Scientist: Our target is the yippee-like protein from Trypanozoon: MVQRIRVLHCGVDSYGCGHCGAYFCDKSDVISRNFNGKFGKAYLVSRCFNFYFGPAEEKELMTGKHIVRDAFCSNCDSYFGWTYDFAYEDKERYKVSRFVVERQLLQAIAAGPAAGS

The starting minibinder is: LEELIEEFSKLSPEEQMEVIKELYLIMRRQGEDYGELLVSFSYRFFGNNPEKFDELIRFFDKVEEEEEEEEEESQ

Predicted starting complex, target first:
């Protein structure tokens, strides 16, 4: 049986992997649309599905030092963002345990009851 | 920058909220991309007040969400 996608979306507007369409999160999970990733606009989201983490790394970001892990689609292994494990500065701690997802690496998945014909 | 933060800190919380909202609008009008820094700045002053912090984030996102919808729909 095919088990490349562990969690399926529930018929709500969502985002998924731009390469393979695996469900990542609902549009309602977006905390902020005012982030930047490696490839332009990115979103901070509260939770993701159908992913796995790379190794934890300490990085000097424009907003200060953080411990982060890259996130990859569990179905196709494409990079799509990262998570914050730790933020050294208090003003950045709202990000911890959240995900940055690269908007250009996502596709929108519409919550339609049925495609009309 | 420290001089501006000192002056900002003297404002009432209501005034601080309005200044942050105006800075966001100025940034957007000028095509600047300081949104994440404004989110962090908002958290610096309102991190212990989740309702006011969320108000600022929702204000910022409303502009972004409307622009994204226009790009996707084109009508």
């Amino acid at each position: 049986m095919v088990q490349r996608i562990r969690v399926l979306h529930c018929g709500v507007d969502s985002y998924g992997c731009g390469h393979c369409g695996a469900y990542f999160c609902d549009k309602s999970d977006v905390i902020s649309r005012n982030f930047n990733g490696k490839f332009g606009k990115a979103y901070l989201v509260s939770r993701c599905f159908n992913f796995y983490f790379g190794p934890a790394e300490e990085k000097e970001l424009m907003t200060g030092k953080h411990i982060v892990r890259d996130a990859f689609c569990s179905n196709c292994d494409s990079y799509f963002g990262w998570t914050y494990d730790f933020a050294y500065e208090d003003k950045e701690r709202y990000k911890v345990s959240r995900f940055v997802v690269e908007r250009q690496l996502l596709q929108a998945i519409a919550a339609g009851p049925a495609a009309g014909s | 920058l420290e001089e501006l933060i000192e002056e900002f800190s003297k404002l009432s919380p209501e005034e601080q909220m309005e200044v942050i909202k105006e800075l966001y609008l100025i940034m957007r009008r000028q095509g600047e991309d300081y949104g994440e820094l404004l989110v962090s700045f908002s958290y610096r002053f309102f991190g212990n007040n989740p309702e006011k912090f969320d108000e600022l984030i929702r204000f910022f996102d409303k502009v972004e969400e409307e622009e994204e919808e226009e790009e996707e729909e084109s009508q």

How does it sit on the target?

Colleague: Every structure and binding outcome here is computed, not measured. The binder mainly uses helices 3 and 4. On helix 3, its Glu36 makes a backbone-to-backbone hydrogen bond with target Asn34 and a salt bridge with target Lys95. Binder Val39, Tyr43 and Phe53 gather around target Tyr94. Along helix 4, binder Asp61, Glu64, Glu65 and Glu68 line up against target Arg33, while Tyr24 reaches from helix 2 to target Asn34. This design is our first baseline.

Scientist: Binder Tyr24 rests on and hydrogen-bonds to target Asn34, which Gly35 on helix 3 just grazes. If we make Y24H and G35D, do we lose predicted affinity?

Colleague: Yes, predicted affinity falls sharply, and no reliable bound arrangement emerges. Histidine may not reach as tyrosine does, or aspartate may crowd the space glycine leaves open.

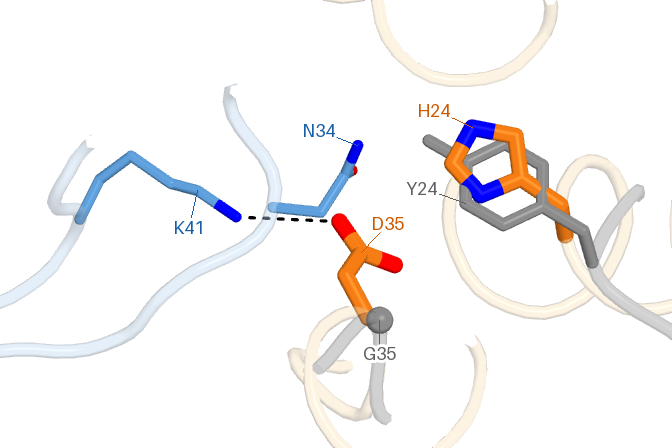
G35D and Y24H near target Asn34 and Lys41, with old side chains gray, new ones orange and target residues blue. Each close-up shows one of several predicted models, with close polar atoms joined by dashes; the text counts only contacts that most of the models share.

Scientist: The next step pairs G35R, beside target Asn34, with E65K, where the glutamate lies against target Arg33. Is it worth pursuing?

Colleague: No, it is predicted to bind far worse, and its placement is uncertain. Lysine could repel target Arg33, and arginine may be too bulky to replace glycine.

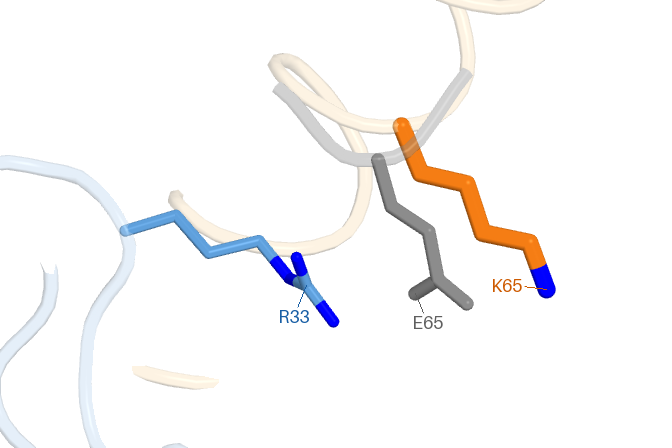
E65K beside target Arg33, with the variant overlaid on the earlier design's pose.

Scientist: Besides bonding to target Asn34 and Lys95, binder Glu36 touches target Phe35 and Thr63. Binder Leu37 brushes that threonine. Assess E36F and L37E, with E65H beside target Arg33.

Colleague: They are likely to lose a lot of affinity. There is no trustworthy pose to inspect, but phenylalanine cannot keep the salt bridge, which may contribute.

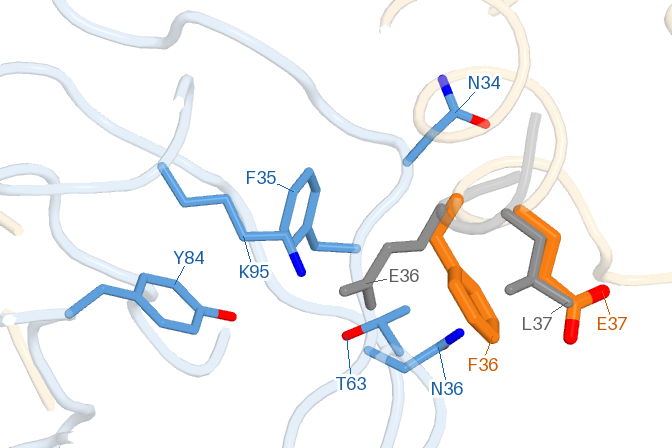
E36F and L37E overlaid on the earlier pose, near target Asn34, Phe35, Thr63 and Lys95.

Scientist: How do you rate E36S, at the same salt bridge, with F60H, where the helix 4 phenylalanine skims target Asn34?

Colleague: Strongly negative, most likely, with no clear docking position. Serine is probably too short to replace glutamate's contacts, and histidine may weaken the binder's own packing.

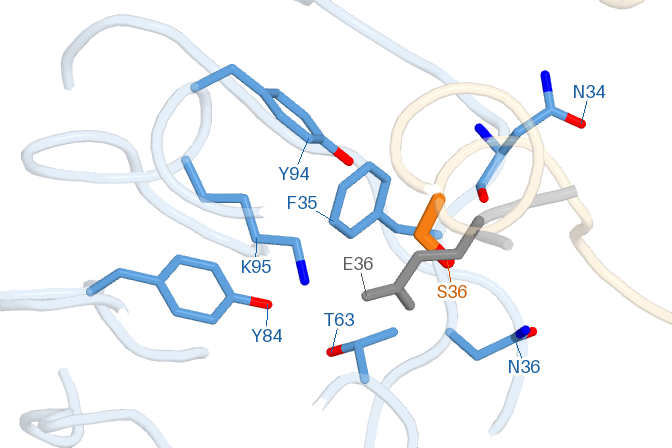
E36S overlaid on the earlier pose, near target Asn34, Phe35, Thr63 and Lys95.

Scientist: Binder Arg44 on helix 3 grazes target Lys91, and Ile57 on helix 4 rests on target Ser32. Do R44Q and I57L cost us predicted affinity?

Colleague: No, we are predicted to gain it, and this becomes the baseline. Binder Gln44 settles against target Lys91, Leu57 lightly touches target Ile31, and Glu72 loses its salt bridge to target Arg103. Removing a positive charge beside a lysine may help, though neither edit is tested alone.

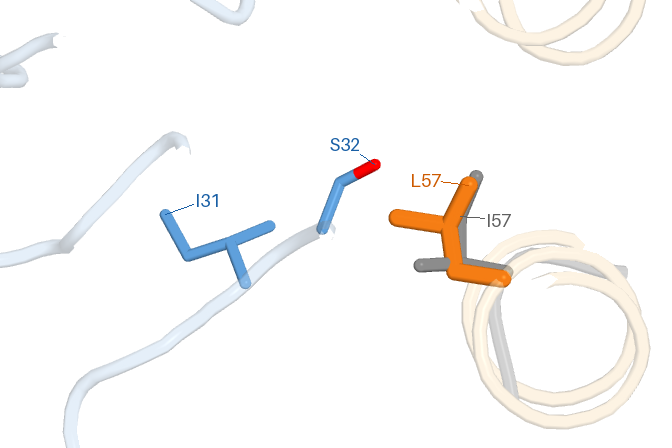
I57L beside target Ile31 and Ser32.

Scientist: Binder Glu32, in a loop, and Ser42, on helix 3, have no lasting target contact, while Phe60 skims target Asn34. Is E32L with S42A and F60M worth pursuing?

Colleague: No, it is modelled to bind worse. Binder Met60 lies against target Asn34, but Asp61 stops leaning on target Ser32. The new leucine and alanine stay off the target, so the contacts give no clear cause.

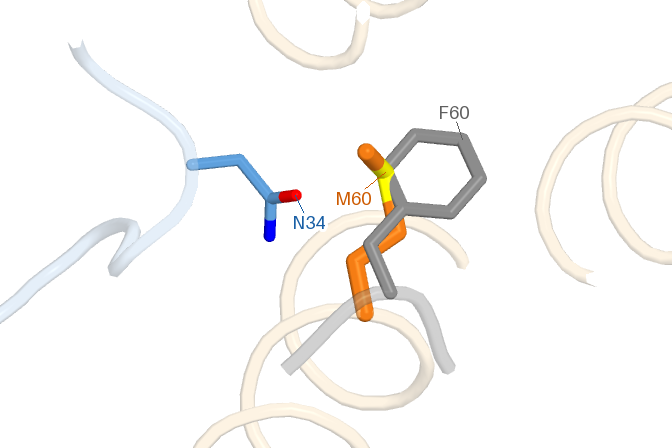
F60M beside target Asn34.

Scientist: In this baseline, binder Ser40 hydrogen-bonds to target Glu92, Tyr43 lies against target Lys91 and Tyr94, and Glu68 pairs with target Lys41. Assess S40Y, Y43I and E68V.

Colleague: A large loss of affinity is likely, and the binder cannot be placed with confidence. Enlarging a small polar residue, removing an aromatic contact and giving up a salt bridge could each contribute.

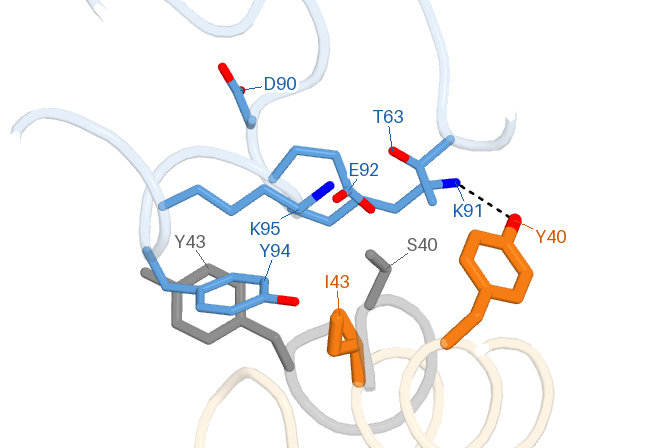
Y43I and S40Y near target Lys91, Glu92, Tyr94 and Lys95.

Scientist: Rate S40D, E64Q and E66K. The serine bonds to target Glu92, binder Glu64 touches target Arg33 and pairs with target Lys41, and binder Glu66 has no regular partner.

Colleague: Negative, most likely. Binder Asp40 bonds to target Tyr94 and Lys95 but sits near the like charge of target Glu92. Binder Gln64 trades its salt bridge for a hydrogen bond to target Asn34, and packing on target Lys91 by Gln44 and on target Ser32 by Asp61 disappears. Repulsion and lost packing may outweigh the new bonds.

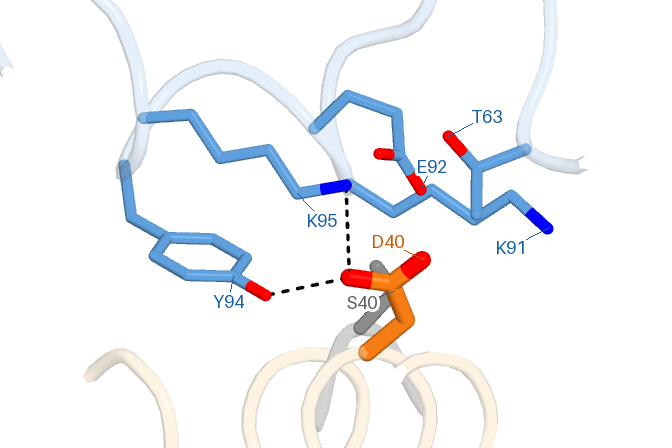
S40D near target Glu92, Tyr94 and Lys95.

Scientist: Binder Asp33, in a loop, brushes target Asn36. Binder Asp61 touches target Ser32, hydrogen-bonds to target Asn34, and holds target Arg33 by both backbone and charge. With D33H and D61Q, do we lose predicted affinity?

Colleague: Yes, it is expected to fall. Binder His33 remains marginal. Gln61 keeps hold of target Arg33 but shifts toward target Val30 and Ile31, while binder Leu37 and Gln44 lose their packing on target Met62 and Lys91. The longer side chain may nudge the binder out of register.

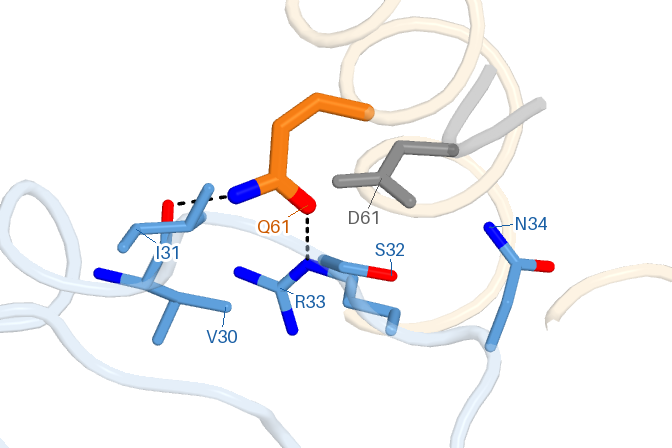
D61Q along target Val30 to Asn34.

Scientist: Binder Tyr43 and Phe53 both meet target Tyr94, and Asp61 grips the target's Arg33 loop. Is Y43W with F53W and D61I worth pursuing?

Colleague: No, predicted binding is far worse, with no dependable pose. The tryptophans may overfill the site, and isoleucine's side chain cannot hydrogen-bond to the loop.

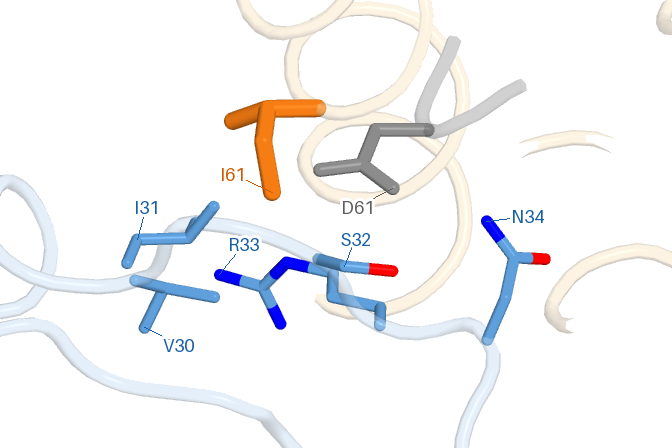
D61I along target Val30 to Asn34.

Scientist: Binder Val39 touches target Tyr94, Asp61 holds that same loop, and Glu64 meets target Arg33 and Lys41. Assess V39I, D61N and E64Q.

Colleague: They are likely to gain affinity, and all three enter the baseline. Binder Ile39 stays on target Tyr94, Asn61 hydrogen-bonds to the backbone of target Ile31 and Arg33, and Gln64 bonds to target Asn34. Binder Ser40 takes over from Gln44 against target Lys91. Asparagine may suit the loop because it keeps aspartate's length and can donate a hydrogen bond, but its share is not isolated.

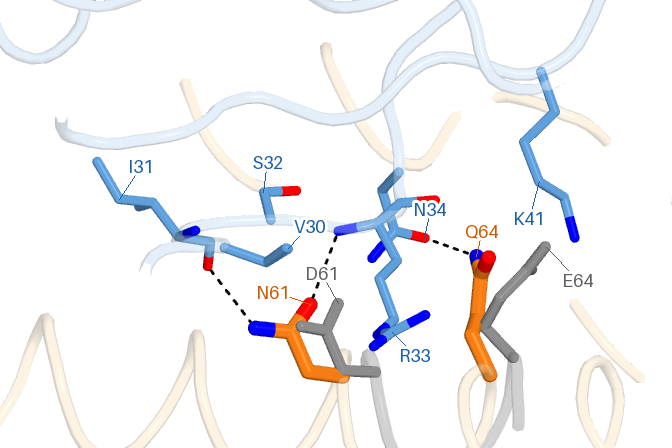
D61N and E64Q near target Ile31, Arg33, Asn34 and Lys41.

Scientist: Binder Leu23 on helix 2 and Phe46 on helix 3 make no consistent target contact, and Phe60 grazes target Asn34. Rate L23I, F46L and F60M.

Colleague: Null, most likely, so the baseline stays. Binder Gln44 regains target Lys91, but Met60 only brushes target Asn34 and the other two remain uninvolved. These hydrophobic swaps appear tolerated.

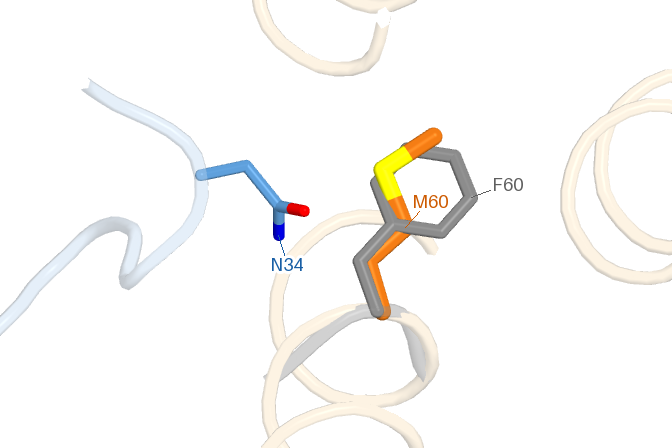
F60M next to target Asn34.

Scientist: Binder Glu6 on helix 1 and Ser42 sit off the interface, with Phe60 still grazing target Asn34. If we make E6K, S42A and F60M, does predicted affinity drop?

Colleague: No, it is computed to rise, and we carry these edits forward. Binder Met60 and Gln64 press against target Asn34, and Gln44 against target Lys91. Tighter packing may help, but F60M also appears in a worse and an unchanged variant, so it cannot take the credit alone.

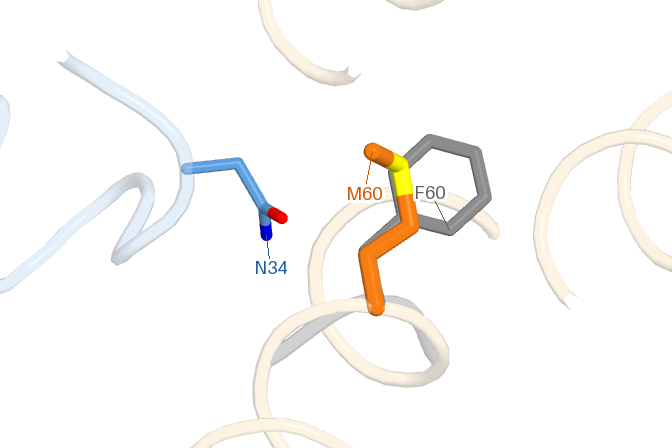
F60M and target Asn34.

Scientist: Binder Tyr43 touches target Lys91 and Tyr94, and Asn61 bonds to the target's loop backbone. Binder Glu68 pairs with target Arg33 and Lys41 and bonds to the target's own Tyr43. Is Y43K with N61Q and E68Y worth pursuing?

Colleague: No, it is expected to bind much worse, and its position is unresolved. Lysine may repel target Lys91, glutamine may be too long, and tyrosine cannot form the salt bridges.

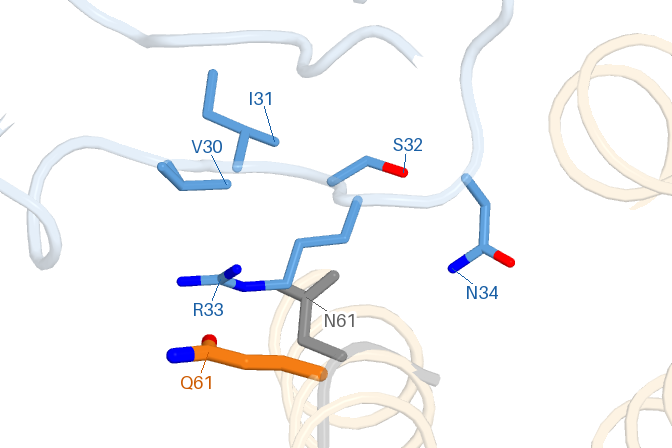
N61Q overlaid on the earlier pose, along target Val30 to Asn34.

Scientist: Binder Tyr24 and Glu36 both bond to target Asn34, and the glutamate also pairs with target Lys95. Assess Y24Q with E36R.

Colleague: It is likely to lose affinity heavily, and no convincing complex appears. Arginine would put a positive charge by target Lys95, and losing the tyrosine ring may add to the cost.

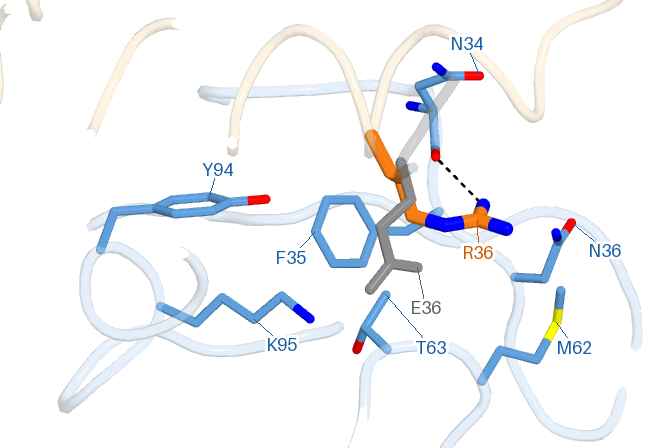
E36R near target Asn34, Phe35, Thr63 and Lys95.

Scientist: Binder Gly35 skims target Asn34, Tyr43 meets target Lys91 and Tyr94, and Gln44 touches that lysine. Rate G35K, Y43F and Q44M.

Colleague: Very negative, most likely, with no pose firm enough to interpret. Each variant replacing Gly35 fares badly, suggesting little room there, though the lost hydroxyl or amide could also matter.

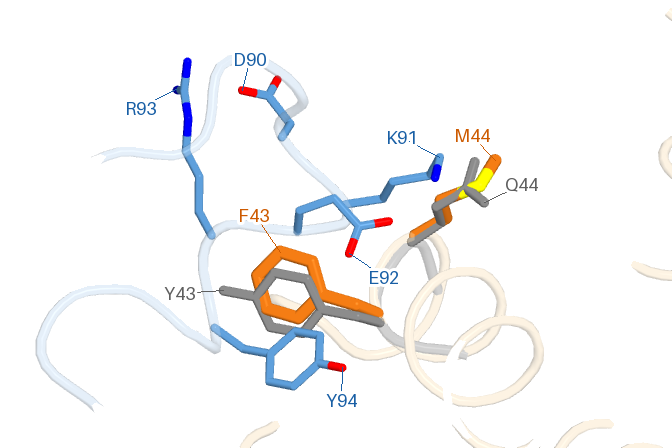
Y43F and Q44M overlaid on the earlier pose, along target Asp90 to Tyr94.

Scientist: Binder Ile39 and Phe53 rest on target Tyr94, and Asn61 bonds to the backbone of target Ile31 and Arg33. Do I39D, F53H and N61M lower predicted affinity?

Colleague: Yes, the predicted drop is large, and the binder has no settled placement. Polar residues probably suit the tyrosine ring poorly, and methionine cannot reproduce asparagine's hydrogen bonds.

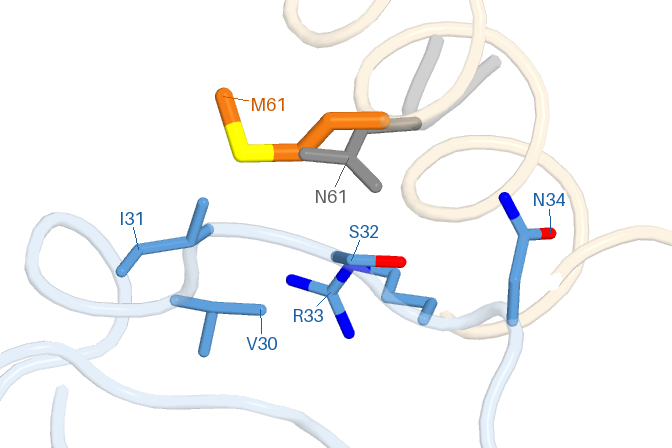
N61M along target Val30 to Asn34.

Scientist: Binder Phe53 touches target Tyr94, while Leu57 only just reaches target Ile31. Is F53Y with L57F worth pursuing?

Colleague: No, modelled binding is far worse. Binder Phe57 now meets target Ile31, Ser32 and Tyr94, but Tyr53 loses steady contact. The new ring may displace its neighbour, or the added hydroxyl may fit poorly.

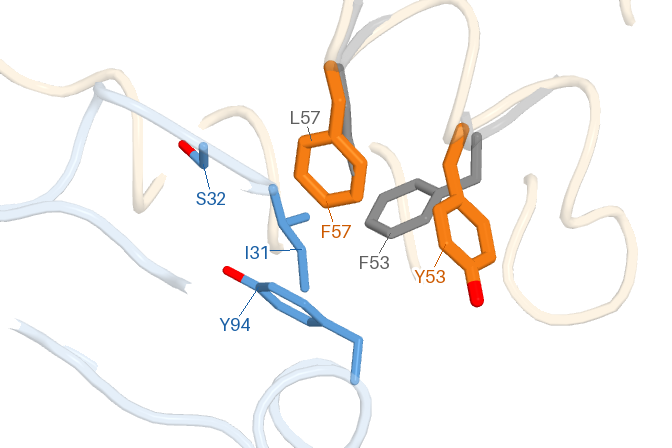
L57F and F53Y near target Ile31, Ser32 and Tyr94.

Scientist: Neither Arg28 on binder helix 2 nor Glu69 on helix 4 has a stable target contact. Assess R28M with E69K.

Colleague: It is likely to gain affinity, and becomes the baseline. Neither new residue engages the target, but binder Glu68 gains packing and a salt bridge with target Arg103. The effect may be indirect, and the contacts do not show which edit is responsible.

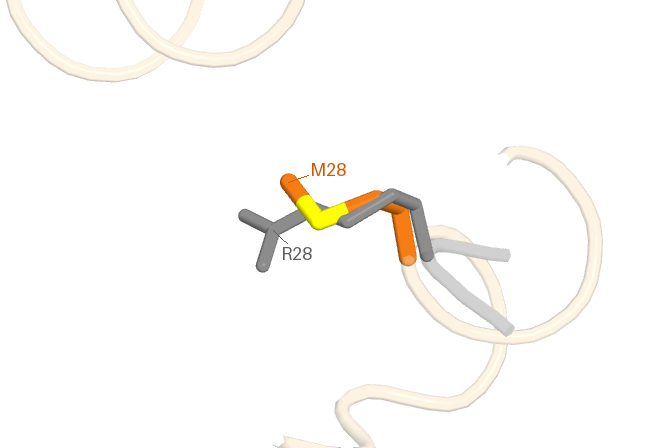
R28M, with no target residue close enough to draw.

Scientist: Which design comes out best overall?

Colleague: That one, which is predicted to bind far better than the start and has a confidently modelled interface. It carries E6K, R28M, V39I, S42A, R44Q, I57L, F60M, D61N, E64Q and E69K.

Its sequence is: LEELIKEFSKLSPEEQMEVIKELYLIMMRQGEDYGELLISFAYQFFGNNPEKFDELLRFMNKVQEEEEKEEEESQ

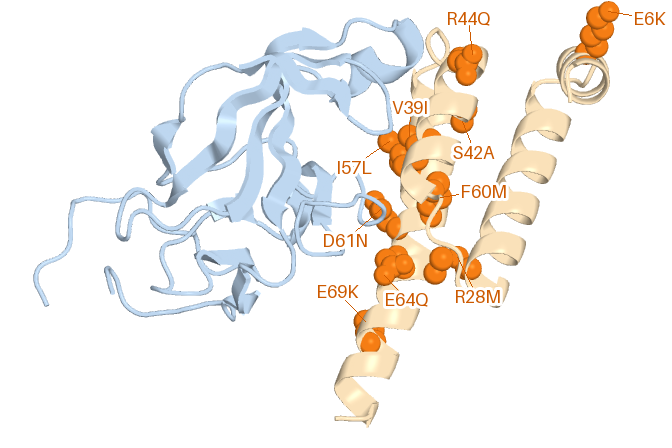
The final complex, with the target pale blue, the binder pale orange and side chains that differ from the start as orange spheres.

Scientist: So what does this target want from a binder?

Colleague: The edits come in groups, so single-position preferences are inferences. Around target Tyr94, the predictions favor hydrophobic packing from binder Ile39, Tyr43 and Phe53, with a small polar Ser40 by target Glu92 and a neutral Gln44 by target Lys91. Along the target loop from Ile31 to Asn34, they favor a short hydrogen-bonding side chain at binder position 61, preferably asparagine, supported by Tyr24, Met60 and Gln64. They also favor acids facing the target's positive charges: binder Glu36 for target Lys95, and binder Glu65, Glu68 and Glu71 for target Arg33 and Arg103.

They weigh against replacing binder Gly35 or Glu36, lengthening position 61, placing like charges together, and surrounding target Tyr94 with larger rings or charged side chains.